Substitutions in a nanobody designed against a bacterial DUF3791 domain-containing protein

The target is a bacterial DUF3791 domain-containing protein.

Target sequence: MVQESFEFVVYMIHACANKWNRLPSFVYRKLAESGCIQKFLVPNYEILHTQSTDFVVSDIEEYLNVRKVAI

Starting nanobody, numbered sequentially along the chain: QVQLVESGGALVQPGGSLRLSCAASGFTVSSASMRWYRQAPGKEREWVATIFYASGYTAYEDSVKGRFTISRDDARNTVYLQMNSLKPEDTAVYYCAKSPSNFVTGTGYLSWGQGTQVTVSS

Modelled complex:
């Protein structure tokens, strides 16, 4: 994982956890197992980190829904 | 009220190209993730492509990657699917869909268009 994206991933895990009313560990597991961290968040860091938190959460939800990941 | 109207479906030969359009009303296409699906006779409706709401990032089903491109025109409130190098297995009714804003925290459902027929045969 590229260093500058690590803090972004942690931030987004907590943002999703707050919105979904789930523990950060649960959110981490779902994002990791679905590939959302390594295939979406990390590779698109340069674009995503300039967006509002709510917008990025919406993109994460889309990623998970297309892959039928239950939360 | 959300309404999606697909157009541009046609009969084309293998190797040909088509551009499908999805005219949207009742919402702004830049305010939602938008999807294309397709359904071949006797098969389940399958996901083809998504353009992501916030990032504008695009994702594709493996069999169409490199051949199909999803895009949107905010001024015309329209989503497109550019289909190149068409194959007989791409024959299907193609549907545009709008993702809800609350997949996880609500009872959101996809909103669907009526579909447009694409036929690829020699």
């Amino acid at each position: 994982m590229v260093q500058e994206s690590f803090e972004f991933v942690v931030y987004m895990i907590h943002a999703c956890a707050n919105k979904w009313n789930r523990l950060p560990s649960f959110v981490y597991r779902k994002l990791a197992e679905s590939g959302c961290i390594q295939k979406f968040l990390v590779p698109n860091y340069e674009i995503l980190h300039t967006q509002s938190t709510d917008f990025v959460v919406s993109d994460i939800e889309e990623y998970l829904n297309v892959r039928k990941v239950a939360i | 009220q959300v309404q999606l109207v697909e157009s541009g479906g046609a009969l084309v030969q293998p190797g040909g190209s088509l551009r499908l359009s999805c005219a949207a009303s009742g919402f702004t296409v830049s305010s939602a993730s938008m999807r294309w699906y397709r359904q071949a006779p006797g098969k389940e409706r399958e996901w083809v492509a998504t353009i992501f709401y916030a990032s504008g990032y695009t994702a594709y089903e493996d069999s169409v990657k490199g051949r199909f491109t999803i895009s949107r025109d905010d001024a015309r409130n329209t989503v497109y699917l550019q289909m190149n190098s068409l194959k007989p297995e791409d024959t299907a009714v193609y549907y545009c869909a709008k993702s809800p804003s609350n997949f996880v925290t609500g009872t959101g459902y996809l909103s669907w268009g009526q579909g447009t027929q694409v036929t690829v045969s020699s």

All structures and binding effects are computed rather than measured.

The first candidate takes the starting nanobody as its template and changes S to Y at position 99 in CDR3, where serine hydrogen-bonds to target E62. Predicted recognition of the target is poorer than in the template. The variant cannot be placed reliably on the target, perhaps because the ring is too large for this site.

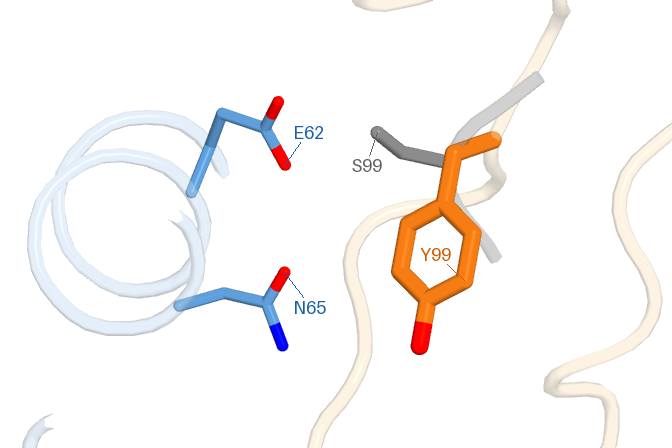
S to Y at position 99, with the old side chain gray, the new one orange and target E62 and N65 blue. These views use one predicted model apiece and draw its polar contacts as dashes; the discussion ignores those that don't recur across predictions.

Binder V104, in CDR3, rests against target W20, E61 and I71. Changing V to E at position 104 compromises predicted affinity, and no dependable binding geometry emerges. A carboxylate probably suits neither the nonpolar W20 and I71 nor the like-charged E61.

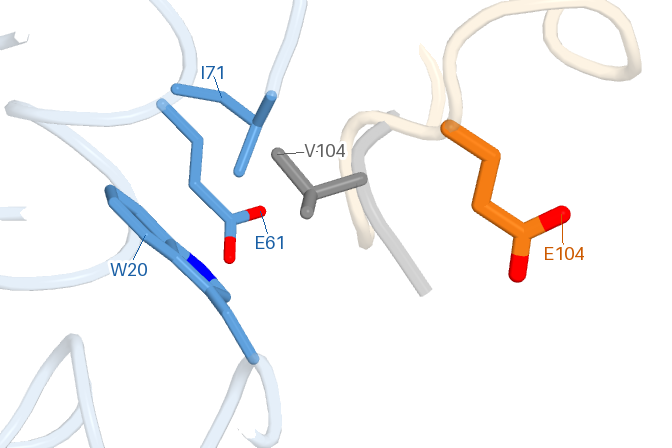
V to E at position 104, overlaid on the template's pose beside target W20, E61 and I71.

The next candidate changes F to L at position 103, where the CDR3 phenylalanine contacts target N65. It is predicted to bind more strongly and becomes the template. Leucine keeps N65 and also reaches target E61 and E62, suggesting that a smaller, more flexible side chain fits this helix better than a flat ring.

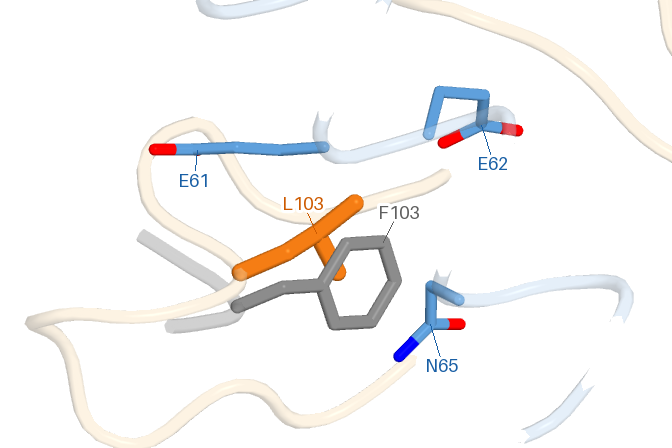
F to L at position 103, with target E61, E62 and N65.

Two CDR2 substitutions come together, Y to A at position 53 and A to T at position 59. Binder Y53 lies against target F55 and S58, while binder A59 grazes target R67. In silico, the pair should raise affinity, and both are carried forward. A53 retains the F55 contact and adds a backbone hydrogen bond to target D59, and T59 hydrogen-bonds to R67. Binder A54 now meets target Q51, and binder S55 meets target F40 and L48. Removing the ring may let the loop settle closer, although neither substitution is tested alone.

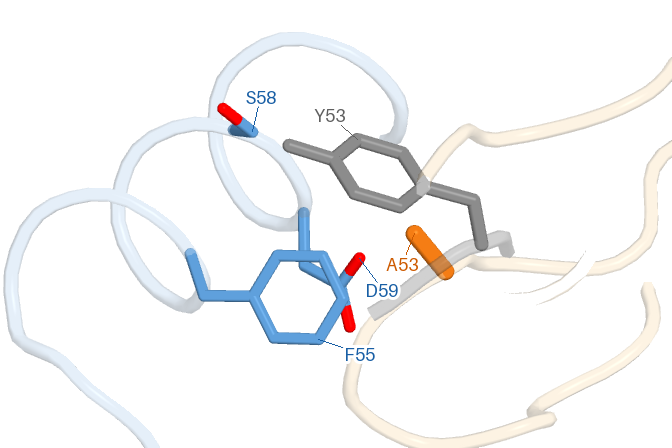
Y to A at position 53, with target F55, S58 and D59.

Changing S to K at position 99 replaces the serine that hydrogen-bonds to target E62. The predicted binding outlook is negative, so serine stays. Lysine forms a salt bridge with E62, and binder Y57 gains target Y63. However, binder A53 and A54 lose their backbone hydrogen bonds to target D59, and binder S55 leaves target F40. As with tyrosine, size may be the problem, here outweighing a complementary charge.

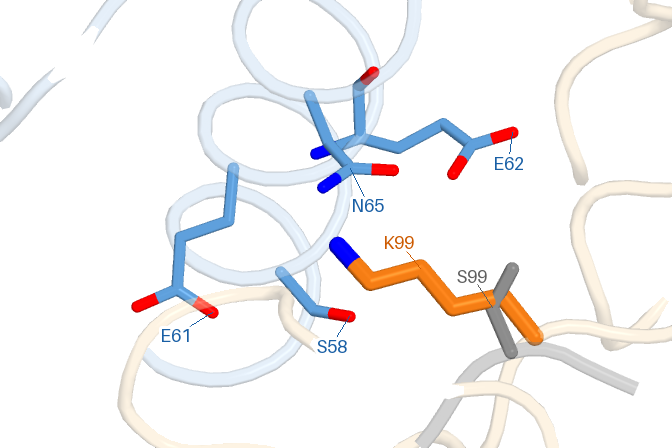
S to K at position 99, with target S58, E61, E62 and N65.

In CDR1, binder R35 forms a salt bridge with target E62 and a hydrogen bond with target N65. With R to Y at position 35, computed recognition is far poorer than in the template. No reliable complex is obtained, plausibly because tyrosine cannot supply the positive charge that pairs with E62.

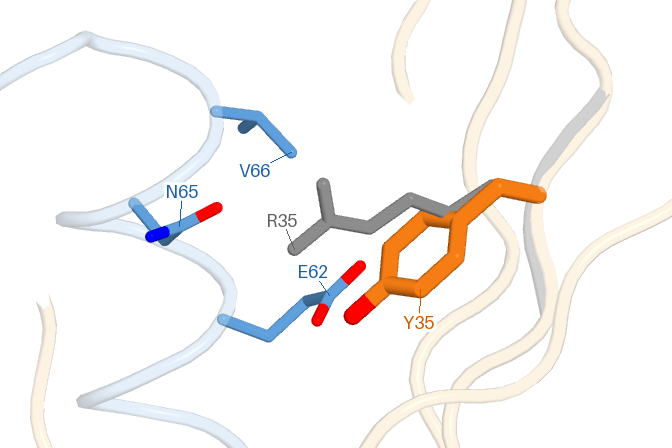
R to Y at position 35, overlaid on the template's pose beside target E62, N65 and V66.

Another candidate combines A to P at position 53 with L to P at position 103. Binder A53 contacts target F55 and D59, and binder L103 contacts target E61, E62 and N65, each partly through a backbone hydrogen bond. The pair severely compromises predicted affinity and leaves the binding mode uncertain. Proline restricts the backbone and lacks an amide hydrogen, so it could disturb either loop; this candidate does not distinguish between them.

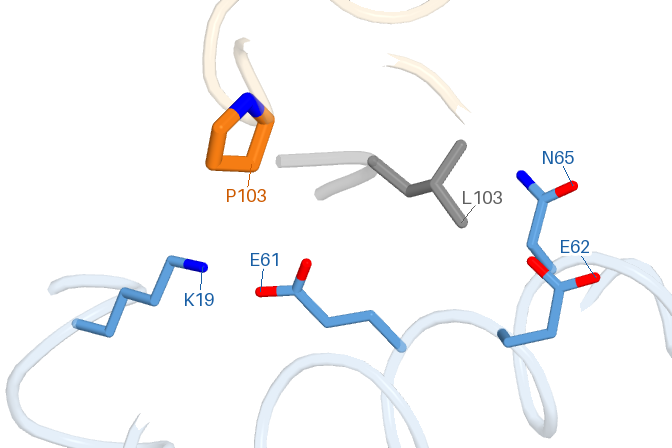
L to P at position 103, overlaid on the template's pose beside target K19, E61, E62 and N65.

S to T at position 31 is paired with F to E at position 52. Binder S31, in CDR1, only brushes target F55, whereas binder F52, in CDR2, sits among target F40, D59, E62 and Y63. The variant is predicted to bind far less strongly than the template and has no well-defined placement. Putting an acid in place of a ring among aromatic and acidic neighbours is the likelier cause, though it is not isolated.

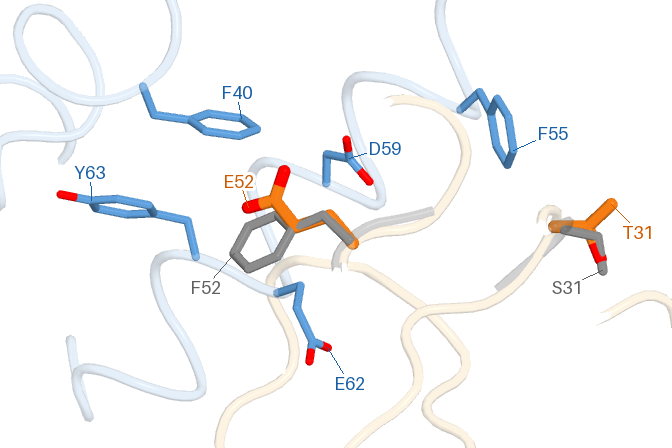
F to E at position 52 and S to T at position 31, overlaid on the template's pose beside target F40, F55, D59, E62 and Y63.

Next, S to T at position 55 accompanies S to Y at position 99. Binder S55, in CDR2, touches target F40 and L48 and bonds to target D59 through both backbone and side chain; binder S99 bonds to target E62. In silico, the pair should lower affinity sharply, and the new contacts cannot be assigned with confidence. Tyrosine was already unfavourable alone in the starting design, so threonine's share is unclear, although its extra methyl group could crowd the site.

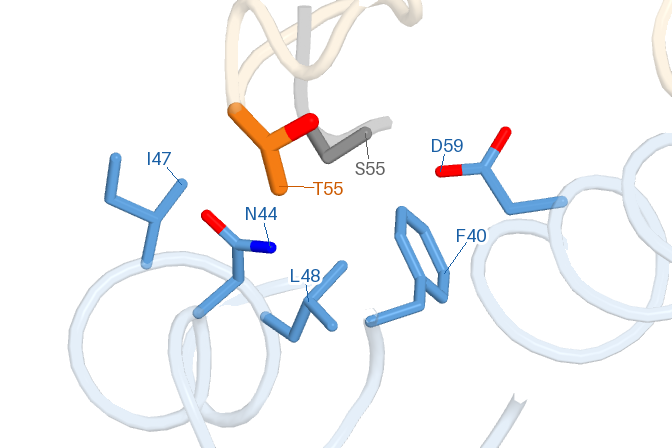
S to T at position 55, with target F40, N44, I47, L48 and D59.

A single substitution, S to D at position 55, alters the same serine beside target F40, L48 and D59. The predicted binding outlook is strongly negative. No trustworthy arrangement is found, consistent with replacing a hydrogen-bond donor to D59 by a charge that repels it.

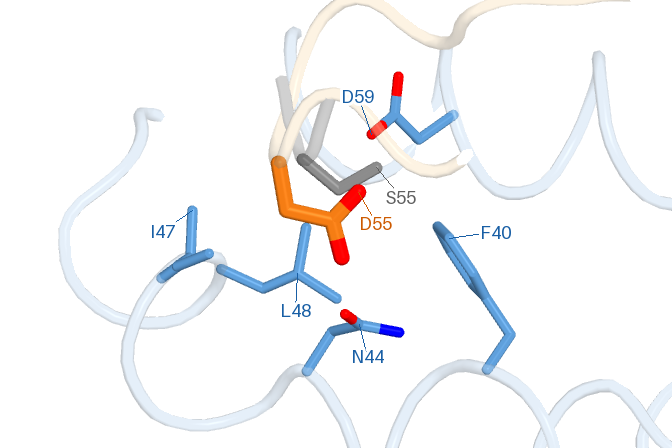
S to D at position 55, overlaid on the template's pose beside target F40, L48 and D59.

Changing S to G at position 31 removes the CDR1 side chain that skims target F55. Predicted recognition is about equal to that of the template, which is retained. Glycine makes similarly faint contact, suggesting that the serine side chain contributes little.

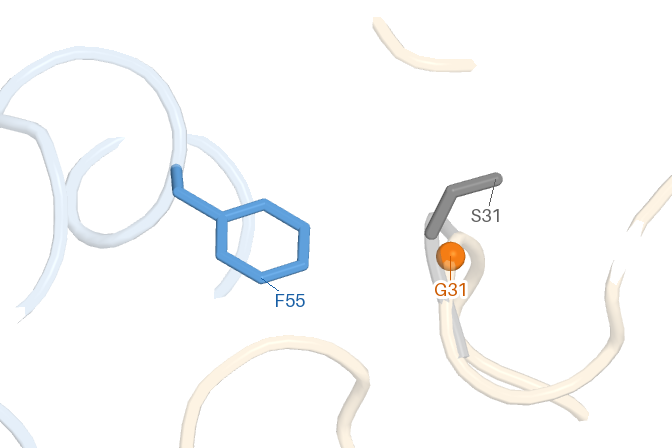
S to G at position 31, with target F55.

Binder S33, also in CDR1, lies against target E62. Changing S to D at position 33 greatly compromises predicted affinity. The variant lacks a reliable placement, and repulsion between the new carboxylate and E62 is a likely reason.

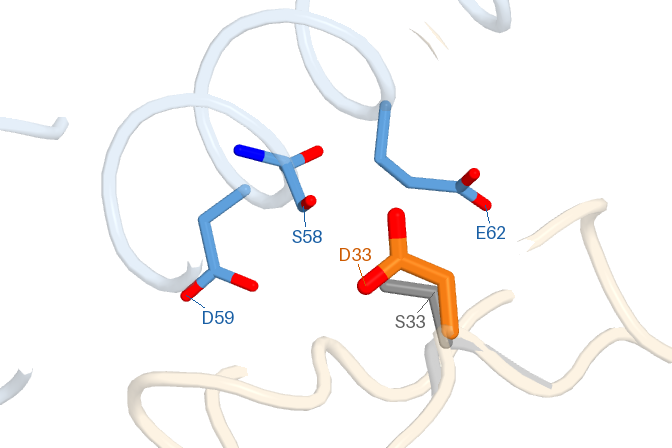
S to D at position 33, overlaid on the template's pose beside target S58, D59 and E62.

In CDR2, T to I at position 50 is combined with Y to R at position 57. Binder T50 touches and hydrogen-bonds to target E62, and binder Y57 leans on target F40. The variant is expected to bind less strongly than the template. Isoleucine contacts target E62 and V66 without the hydrogen bond, while arginine trades F40 for target I47 and a hydrogen bond to target N44. Binder W47 gains target R67, but binder A53 loses its backbone bond to target D59, and binder A54 and S55 lose target Q51 and F40, respectively. The new contacts apparently fail to offset these losses, for which either substitution could be responsible.

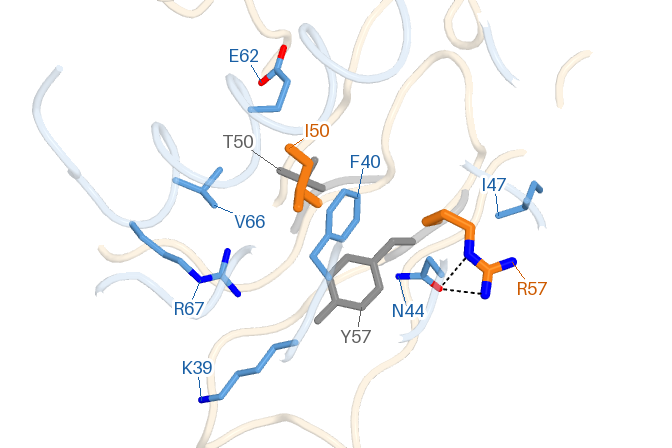
Y to R at position 57 and T to I at position 50, with target F40, N44, I47, E62 and V66.

The next candidate changes L to F at position 110, a CDR3 site with no consistent target contact. In silico, this should raise affinity greatly, and the variant becomes the template. Phenylalanine only grazes target N65, and binder T59 loses its hydrogen bond to target R67, so the contacts do not explain the gain. One possibility is that the ring supports the shape of CDR3.

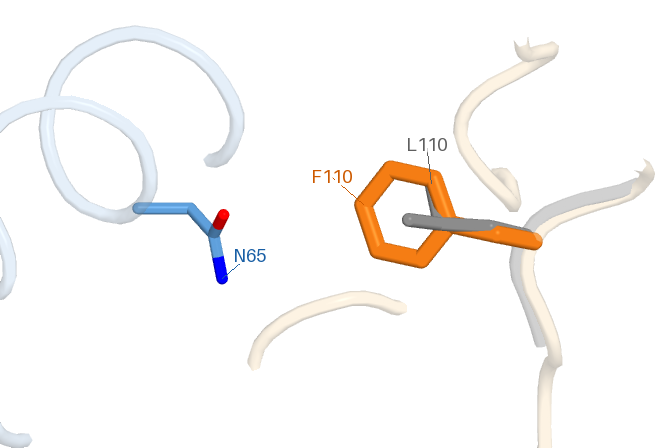
L to F at position 110, with target N65.

A to P at position 53 is now paired with T to S at position 105. Binder A53 contacts target F55 and bonds through its backbone to target D59, while binder T105, in CDR3, lightly touches target K19 and W20. The predicted binding outlook is neutral, and the template is unchanged. Proline rests against F55 and D59 without the hydrogen bond, and S105 has no persistent contact. Binder A54 loses D59 and binder S55 loses target F40. Possibly in compensation, binder R35 and Y57 gain target V66 and Y63, respectively, and binder T50 hydrogen-bonds to target E62. This tolerance points to position 103 as the liability in the earlier double-proline candidate, although the templates differ.

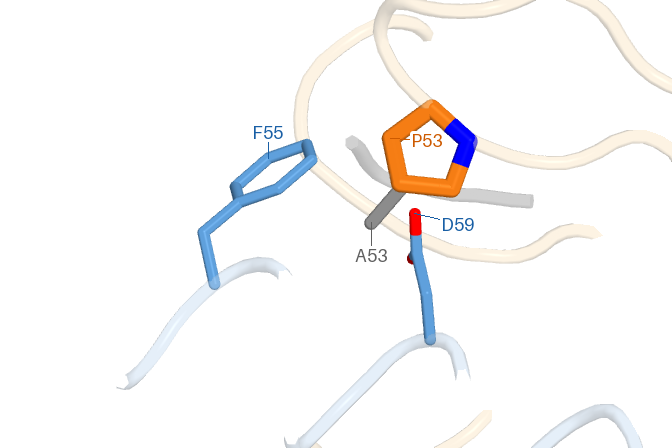
A to P at position 53, with target F55 and D59.

Changing R to Q at position 35 replaces the arginine that pairs with target E62 and hydrogen-bonds to target N65. Modelled recognition is far poorer than in the template. Glutamine hydrogen-bonds to E62, but the salt bridge and the N65 bond are gone. Together with the tyrosine result, this suggests that the site needs arginine's charge and reach, and that polarity alone is insufficient.

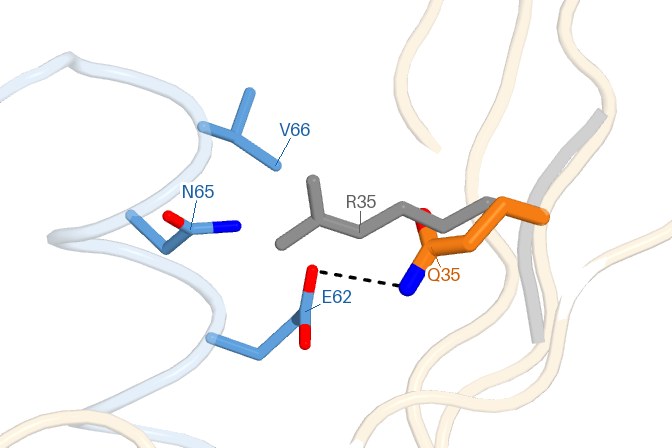
R to Q at position 35, with target E62, N65 and V66.

Binder A54, in CDR2, sits against target F55 and D59 and makes a backbone hydrogen bond to the latter. Changing A to G at position 54 severely compromises predicted affinity, and the complex is poorly defined. Losing the methyl group probably both removes packing and loosens the loop that holds D59.

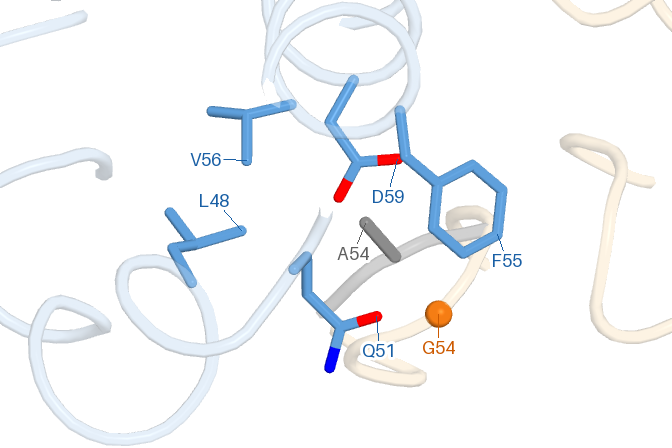
A to G at position 54, overlaid on the template's pose beside target Q51, F55 and D59.

S to G at position 55 removes the side chain that touches target F40 and L48 and hydrogen-bonds to target D59. The variant is predicted to bind less strongly than the template. Glycine merely brushes target I47, and binder A54 no longer packs against D59, although binder T50 gains a hydrogen bond to target E62. Serine appears to offer a combination of small size and a neutral hydroxyl that glycine, aspartate and threonine do not match.

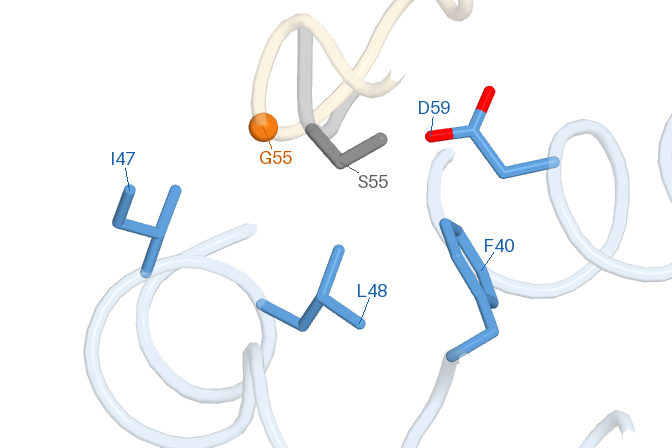
S to G at position 55, with target F40, I47, L48 and D59.

The best design overall carries Y to A at position 53, A to T at position 59, F to L at position 103 and L to F at position 110. Its predicted binding is far better than that of the starting nanobody, and its interface is modelled with confidence.

Final sequence: QVQLVESGGALVQPGGSLRLSCAASGFTVSSASMRWYRQAPGKEREWVATIFAASGYTTYEDSVKGRFTISRDDARNTVYLQMNSLKPEDTAVYYCAKSPSNLVTGTGYFSWGQGTQVTVSS

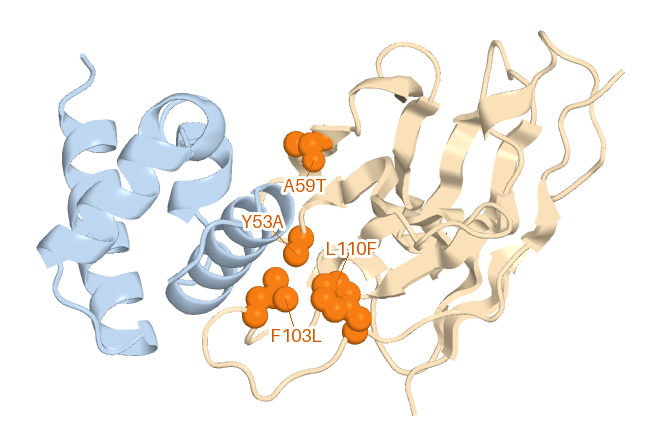
The whole final complex, with the target pale blue, the binder pale orange and side chains that differ from the start as orange spheres.

The predictions favour a binder organised around target E62 and D59. E62 is met by a positively charged arginine at binder position 35 and by small hydroxyl-bearing residues at 33, 50 and 99. D59 is held by the CDR2 backbone, with alanine preferred at 54 and serine at 55, while position 53 accommodates a compact alanine or proline. Aromatic binder residues at 52 and 57 cover target F40, and binder framework W47 covers target V66. In CDR3, the predictions favour leucine at 103 along the target helix, nonpolar valine at 104 against target W20 and I71, and phenylalanine at 110 despite its marginal contact. Binder positions 31 and 105 appear tolerant of small residues.

The predictions argue against acidic side chains at binder positions 33, 55, 104 and probably 52, all of which face target carboxylates. They also disfavour neutral replacements at 35, large residues at 99, glycine at 54 or 55, and probably proline at 103. An added contact, even a salt bridge, is not expected to help unless it outweighs what is displaced elsewhere.